The target is a metallopeptidase from Planctomycetia, possibly a single domain of it: MMILHELAHAYHDQVFGFEHPRIKAAYNRVAAEGIYDSVQRNNGKMERAYGMNNHKEYFAESSEAFFGTNDFYPFDHEQLKRHDPRMDRLLGELWRTAEP

The starting binder is an antibody Fv: VH: EVQLQESGAELVRPGTSVKMSCKAAGYTFTDYFMGWVKQRPGHGLEWIGDIDPADGYPNYNEKFKGKATLTADTSSSTAYMQLSSLTSEDSALYYCARRKRGTHRHFEYWGQGTLVTVSA VL: DIVMTQSPASLSASVGETVTITCRASENIFVGATWYQQKQGKSPQLLVYNSDNLAEGVPSRFSGSGSGTQFSLKINSLQPEDFGSYYCQHIFSIELTFGTGTKLEIK

Co-folded model of the target and the binder:
């Protein structure tokens, strides 16, 4: 998943730019709502999700759940759909529409 | 002290709309979410939704999408809920309740409730 | 949708008894349950948050416990003022679902 995480950062930067307004708005919304303030890590402990460090980490961590397995809840795509359906839909758009 | 003062009881006809209010006092209105909860006799509590007054962004229980509309007026520190296309199933006591941002998202303070009675 | 199911739906007990109310989540809610008390004719009041933390001013005869999908509220040595309805709630997702409720009546 480290390769997917770094690929997501590169995709974010190169295709949209790190300041993409919809990604920043999505980050700010979930930070205000607090749905990531205490989630389960893959070691079983409850922690603040790493994706709450900034909007870039939010995009990368959510992309890991969307395509594979993340190390913080939501760990996979089905959990992402239930936990953060707005980001799930946004990722579907962003990853689908990023063709050259 | 935190106070949530809800608008008075409503007696309304089926098919109409009603708009109720929740005036907040004793705290910074935009620092907390405002939730709305339905209680029918014998049916317990149902979460309708909440609103972030800082930017007016609402969240809804899927069951109440299209039924309830949540708004907030920061200049008057007042949250509003409108219910549309009223039926007898909408006859209930409706509470506003304040919740914190972040991890502890429970409702610490509640209004007194607005009774809505839908009658032909 | 996470469903919160309480049991029993109603319960009769005498002053001085110890009672336990349970709440079952349809899936793991991770953060713990919240509990409210609603006395007849009054607004709900917070009792317990994050499964086992008492809200300000709540007597120590109340205690909460549980994790995952199973949660309990225990009331030791019931007092006359404890009769009313009790609701659990999950606060993990955007939707903040209440339990089905438990009515506690004097025997």
């Amino acid at each position: 998943m480290m390769i997917l995480h770094e690929l997501a950062h590169a995709y974010h930067d190169q295709v949209f730019g790190f300041e993409h307004p919809r990604i920043k708005a999505a980050y700010n919304r979930v930070a205000a709502e607090g749905i990531y303030d205490s989630v389960q890590r893959n070691n079983g402990k409850m922690e603040r999700a790493y994706g709450m460090n900034n909007h870039k980490e939010y995009f990368a961590e959510s992309s890991e759940a969307f395509f594979g397995t993340n190390d913080f809840y939501p760990f996979d795509h089905e959990q992402l759909k239930r936990h953060d359906p707005r980001m799930d839909r946004l990722l579907g758009e962003l990853w689908r529409t990023a063709e050259p | 002290e935190v106070q949530l003062q809800e608008s008075g009881a409503e007696l309304v006809r089926p098919g109409t709309s009603v708009k109720m209010s929740c005036k907040a006092a004793g705290y910074t209105f935009t620092d907390y979410f405002m939730g709305w909860v339905k209680q029918r006799p014998g049916h317990g509590l149902e979460w309708i939704g909440d609103i972030d007054p800082a930017d007016g962004y609402p969240n809804y229980n899927e069951k109440f999408k299209g039924k309830a509309t949540l708004t907030a007026d920061t200049s008057s520190s007042t949250a509003y809920m409108q219910l549309s296309s009223l039926t007898s199933e909408d006859s209930a006591l409706y509470y506003c309740a304040r919740r914190k941002r972040g991890t502890h998202r429970h409702f610490e303070y509640w209004g007194q409730g607005t009774l809505v009675t839908v009658s032909a | 949708d996470i469903v919160m199911t309480q049991s029993p739906a109603s319960l009769s007990a005498s002053v001085g008894e110890t009672v336990t109310i349970t709440c079952r989540a349809s899936e793991n809610i991770f953060v713990g349950a919240t509990w409210y008390q609603q006395k007849q004719g009054k607004s709900p009041q917070l009792l317990v948050y994050n499964s086992d933390n008492l809200a300000e001013g709540v007597p120590s005869r109340f205690s909460g416990s549980g994790s995952g999908t199973q949660f309990s509220l225990k009331i030791n040595s019931l007092q006359p003022e404890d009769f009313g309805s009790y609701y659990c709630q999950h606060i993990f997702s955007i939707e903040l679902t209440f339990g089905t409720g438990t009515k506690l009546e004097i025997k």

Numbering runs sequentially along each chain. Binder residues are prefixed VH or VL, and unprefixed residues belong to the target. All structures and binding effects are computed, not measured.

The site spans helical residues around R29 to E33 and R82 to R86, with neighboring loops and strands. VH D52 and VH D55 form salt bridges with R29, VH F33 rests on A32 and E33, and CDR-H3 reaches D37. The VL loops cover I35, Q40, M46, Y73 and H83, and VL E27 pairs with R82.

## Step 1: VH G102V + VL S93F

VH G102 in CDR-H3 skims A32, E33, G34 and D37, while VL S93 in CDR-L3 grazes I35. The variant is predicted to bind far less strongly than the starting design, which remains the current lead. No reliable pose emerges, so crowding by the larger side chains is only a possible cause.

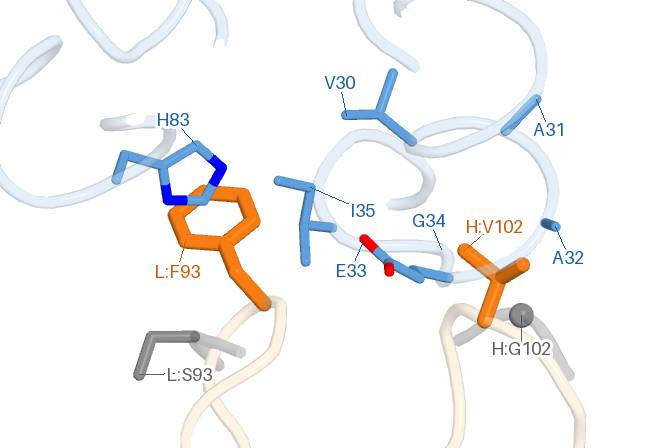
VH G102V + VL S93F overlaid on the earlier pose near target V30 to I35 and H83, with old side chains gray, new ones orange and target residues blue. Each close-up shows one of several predicted models, with close polar atoms joined by dashes; some don't hold up in repeat predictions, and the text doesn't count them.

## Step 2: VH F33I + VH Y57Q + VL I94Y

VH F33 covers A32 and E33, VH Y57 lies against R29 and hydrogen-bonds to R86, and VL I94 contacts E33 and I35. In the prediction, these swaps strongly disfavor complex formation. The variant cannot be placed with confidence. Losing two aromatic rings may cost packing, but the effects cannot be separated.

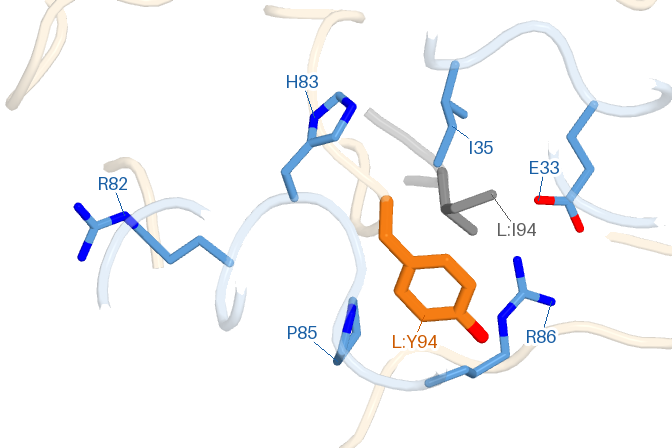
VL I94Y with target E33, I35, H83 and R86.

## Step 3: VL F30G + VL G32L + VL S93A

In CDR-L1, VL F30 sits on Q40, M46 and Y73, and VL G32 has no stable partner; VL S93 grazes I35. With these swaps, modelled binding strengthens, and the variant becomes the current lead.

VL L32 now meets S38, while VL G30 only brushes M46 and VL A93 still grazes I35. Elsewhere, VH R99 gains a salt bridge to E33, although the like-charged VH D50 also comes near that glutamate. The new packing and ion pair may outweigh the lost ring.

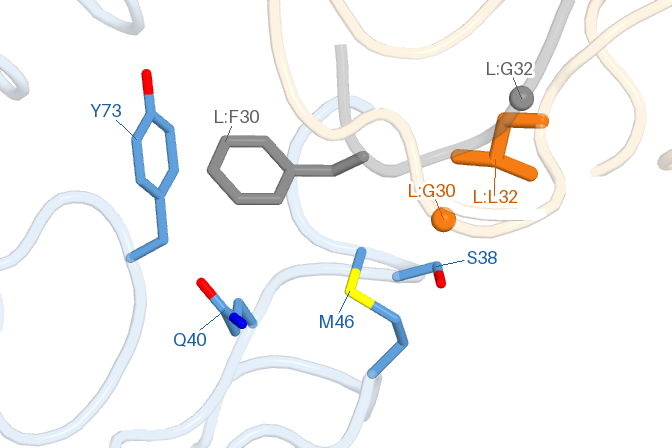
VL F30G + VL G32L with target S38, Q40, M46 and Y73.

## Step 4: VH D55W + VL G30Y + VL F92Y

VH D55 pairs with R29, VL G30 brushes M46, and VL F92 nestles against V39, Y73 and H83. Predicted binding falls far below that of the current lead, and no dependable pose is found. Tryptophan cannot form the salt bridge to R29, which plausibly contributes.

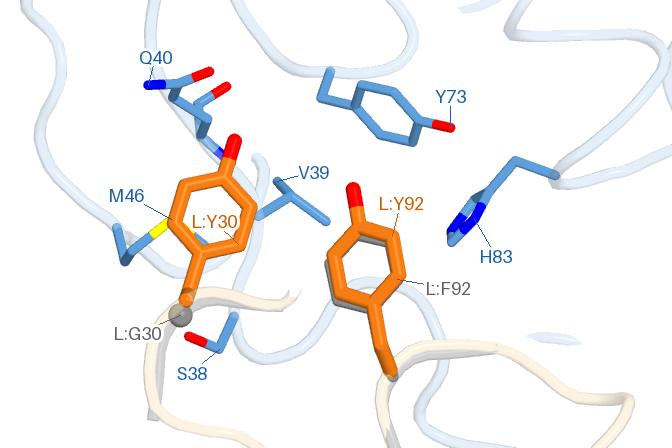
VL G30Y + VL F92Y overlaid on the earlier pose near target V39, M46, Y73 and H83.

## Step 5: VH N59R + VH R105H + VL E27Q

VH N59 hydrogen-bonds to E33 and R86. VH R105 bonds to the E33 backbone and lies along E33 and G34, while VL E27 lightly touches Y73 and R82. Complex formation is computed to be much less favorable, with no settled pose. Arginine at VH 59 might repel R86, and histidine at VH 105 may be too short to reach the backbone.

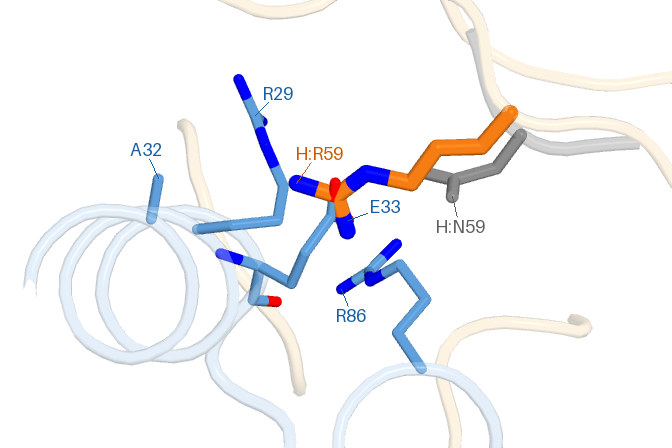
VH N59R overlaid on the earlier pose near target R29, A32, E33 and R86.

## Step 6: VH T103G

VH T103 hydrogen-bonds to D37 through both its backbone and its side chain. With glycine here, binding is expected to strengthen, and the swap joins the current lead. Only the backbone bond remains, so the hydroxyl appears dispensable. Glycine may let the loop meet D37 with less strain.

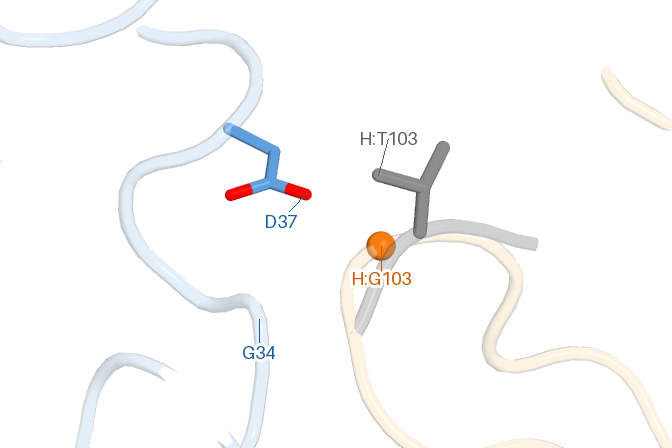
VH T103G with target G34 and D37.

## Step 7: VH G102S + VL F92Y

VH G102 now shares a backbone-to-backbone hydrogen bond with A32, and VL F92 contacts V39, Y73 and H83. The variant is predicted to bind far more weakly than the current lead.

VL Y92 keeps the same partners, but VH S102 loses the backbone bond and VH F33 slips off A32. New hydrogen bonds from VH N59 to R86 and from VL E27 to Y73 apparently do not compensate. Disruption around A32 is a likely cause, though the tyrosine hydroxyl may also carry a cost.

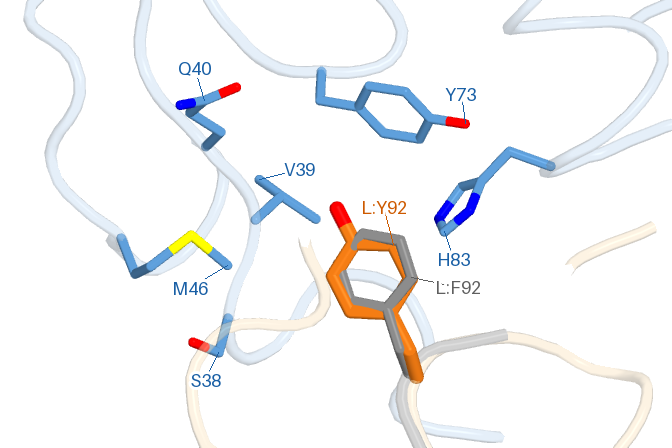
VL F92Y with target V39, Y73 and H83.

## Step 8: VH F33L + VH D52N + VH D55S

VH F33 covers A32 and E33, and both aspartates form salt bridges with R29. The swaps are predicted to disfavor the complex heavily, and its geometry is uncertain. Neutralizing both partners of R29 probably removes an electrostatic anchor, and the missing ring may add to the loss.

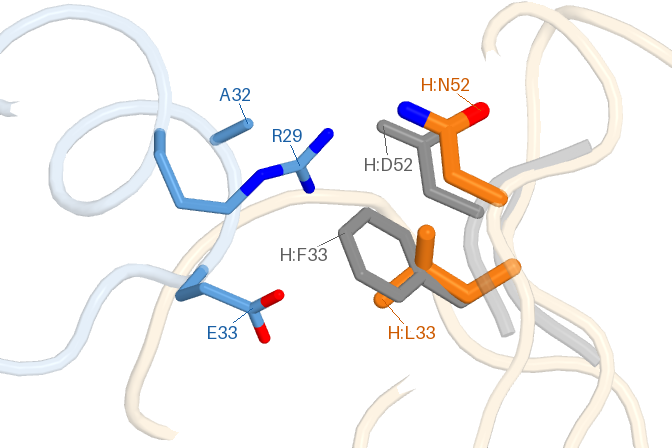
VH F33L + VH D52N overlaid on the earlier pose near target R29, A32 and E33.

## Step 9: VH F33Y + VH R99H

Both original residues engage E33, VH R99 through a salt bridge and VH F33 through packing that extends to A32. With these swaps, modelled binding weakens sharply, leaving no trustworthy pose. A shorter, mostly neutral histidine is unlikely to preserve the ion pair, and the added hydroxyl may fit poorly.

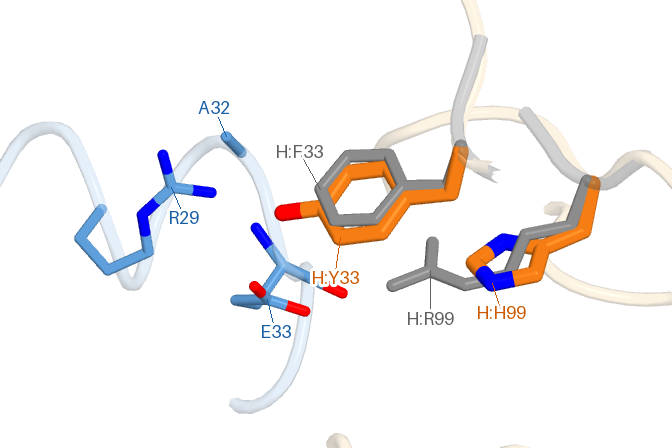
VH F33Y + VH R99H overlaid on the earlier pose near target R29, A32 and E33.

## Step 10: VH F33I

This swap changes only the CDR-H1 ring resting on A32 and E33. The variant is predicted to bind less strongly than the current lead. VH I33 makes no lasting contact, although VH R101 moves against A32. The shorter, branched side chain seems unable to span the space that phenylalanine fills.

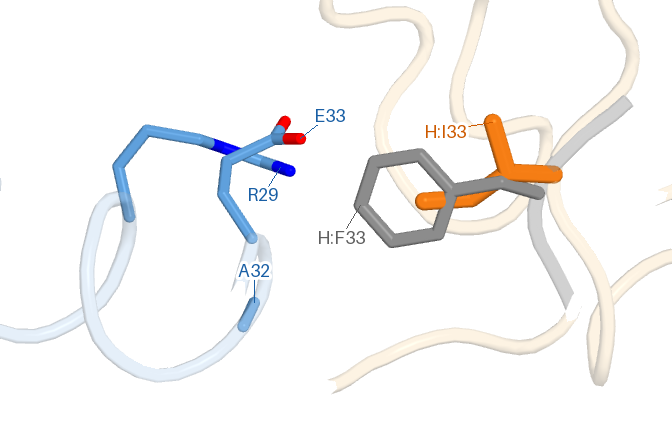
VH F33I with target R29, A32 and E33.

## Step 11: VH G102F

VH G102 bonds to the A32 backbone. Relative to the current lead, phenylalanine strongly disfavors the computed complex, and no reliable pose remains. This lone swap suggests that the close backbone approach needs glycine's small size or flexibility, consistent with the valine and serine variants.

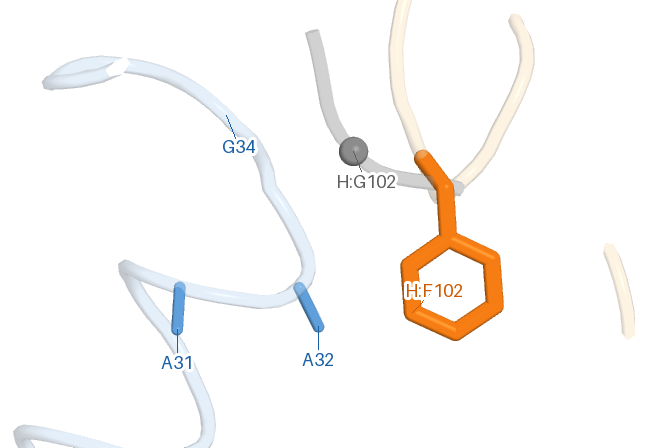
VH G102F with target A31, A32 and G34.

## Step 12: VH F107Y + VL V31T

Neither VH F107 in CDR-H3 nor VL V31 in CDR-L1 touches the target consistently. With both swaps, binding is expected to strengthen, and they enter the current lead. The new residues also lack steady target partners, so the contacts do not explain the gain.

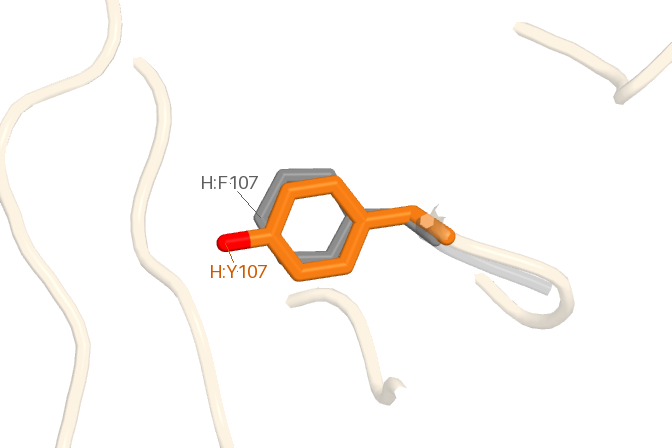
VH F107Y, with no target residue near enough to draw.

## Step 13: VL G30F

VL G30 only brushes M46, and this swap restores the starting phenylalanine. The variant is predicted to bind about as strongly as the current lead and is not kept.

The ring regains Q40, M46 and Y73, and VL L32 shifts from S38 to M46. E33 loses both its salt bridge with VH R99 and its unfavorable closeness to VH D50. These changes may roughly cancel, which also suggests that removing the ring was not by itself the benefit in step 3.

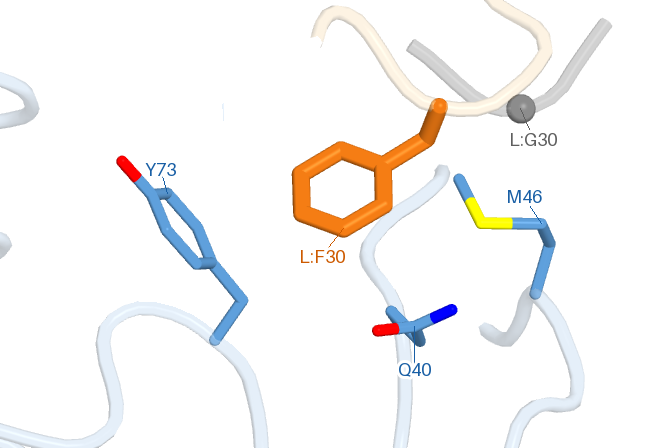
VL G30F with target Q40, M46 and Y73.

## Step 14: VH D52E + VH D55F + VH R99Y

VH D52 and VH D55 pair with R29, the former also packing against it, and VH R99 pairs with E33. Predicted complex formation becomes far less favorable, without a credible pose. Two of the three charges disappear and the third sits on a longer side chain, probably disrupting the salt bridges.

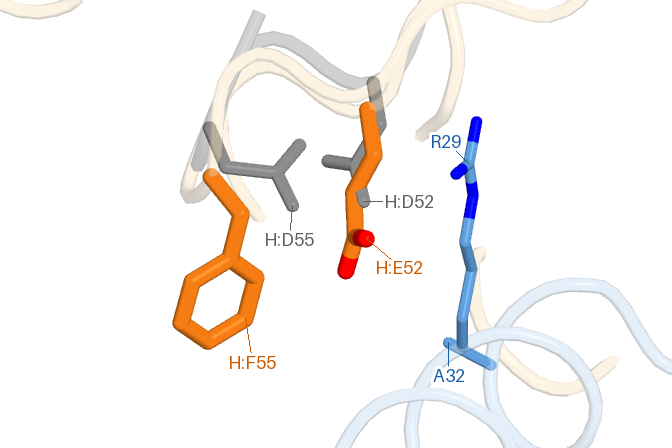
VH D52E + VH D55F with target R29 and A32.

## Step 15: VL G30F + VL F92L + VL A93G

VL G30 brushes M46, VL F92 lies against Y73 and H83, and VL A93 grazes I35. With these swaps, modelled binding strengthens, and the variant becomes the current lead.

VL F30 again covers Q40, M46 and Y73, with the same changes around VL L32 and E33 as in step 13. VL L92 packs against Y73 alone, and VL G93 lightly touches I35 and H83. Since VL G30F alone is about neutral, the gain appears to need one or both CDR-L3 swaps, perhaps because a slimmer loop better accommodates the ring.

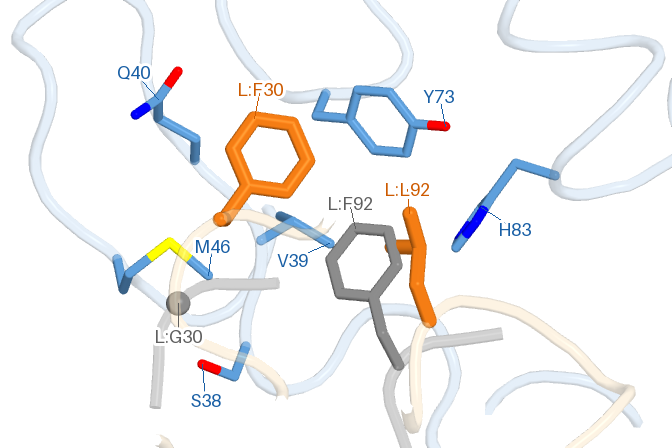
VL G30F + VL F92L with target Q40, M46, Y73 and H83.

## Step 16: VH N59A + VH G102W + VL I94Y

VH N59 hydrogen-bonds to E33, VH G102 bonds to the A32 backbone, and VL I94 contacts E33 and I35. The variant is predicted to bind far less strongly than the current lead.

Both hydrogen bonds give way to glancing contacts, while VL Y94 moves onto P85 and R86 and forms a backbone bond with H83. VH Y57 loses its bond to R86, and packing lapses between VH D52 and R29 and between VH R105 and G34. The bulky rings may displace the VH loops.

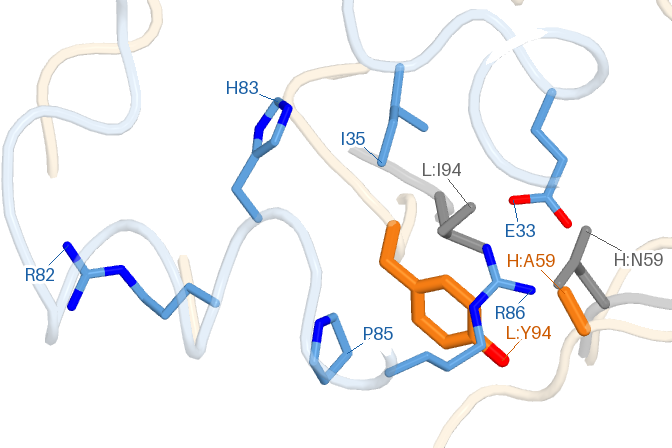
VH N59A + VL I94Y with target E33, I35, H83, P85 and R86.

## The final design and what the predictions favor

The best design comes from step 15 and carries VH T103G + VH F107Y + VL V31T + VL G32L + VL F92L + VL S93G. Its interface is confidently modelled, and its predicted binding is far stronger than at the start.

Its sequence is: VH: EVQLQESGAELVRPGTSVKMSCKAAGYTFTDYFMGWVKQRPGHGLEWIGDIDPADGYPNYNEKFKGKATLTADTSSSTAYMQLSSLTSEDSALYYCARRKRGGHRHYEYWGQGTLVTVSA VL: DIVMTQSPASLSASVGETVTITCRASENIFTLATWYQQKQGKSPQLLVYNSDNLAEGVPSRFSGSGSGTQFSLKINSLQPEDFGSYYCQHILGIELTFGTGTKLEIK

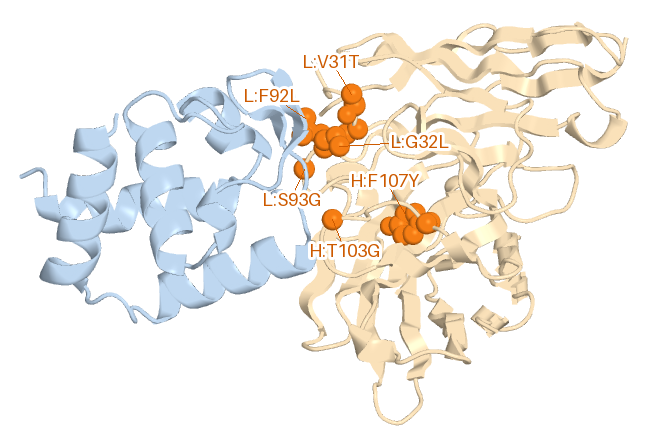
The final complex, with the target pale blue, the binder pale orange and side chains that differ from the start as orange spheres.

The predictions favor a binder that holds the R29 to E33 helix closely. This means aspartates at VH 52 and VH 55 for R29, tyrosine at VH 57 between R29 and R86, and phenylalanine at VH 33 over A32 and E33. Around E33, they favor the hydrogen-bond donors VH N59 and VH R105 and the aliphatic VL I94. Of these positions, only VH 33 is tested alone.

Glycines at VH 102 and VH 103 suit backbone bonding to A32 and D37. The M46 and Y73 patch takes hydrophobic side chains, with leucines at VL 32 and VL 92 and a small residue nearby at VL 93, while VL 30 accepts phenylalanine or glycine. The changes to avoid are any side chain at VH 102, an aliphatic replacement at VH 33, and combinations that strip away the acidic partners of R29.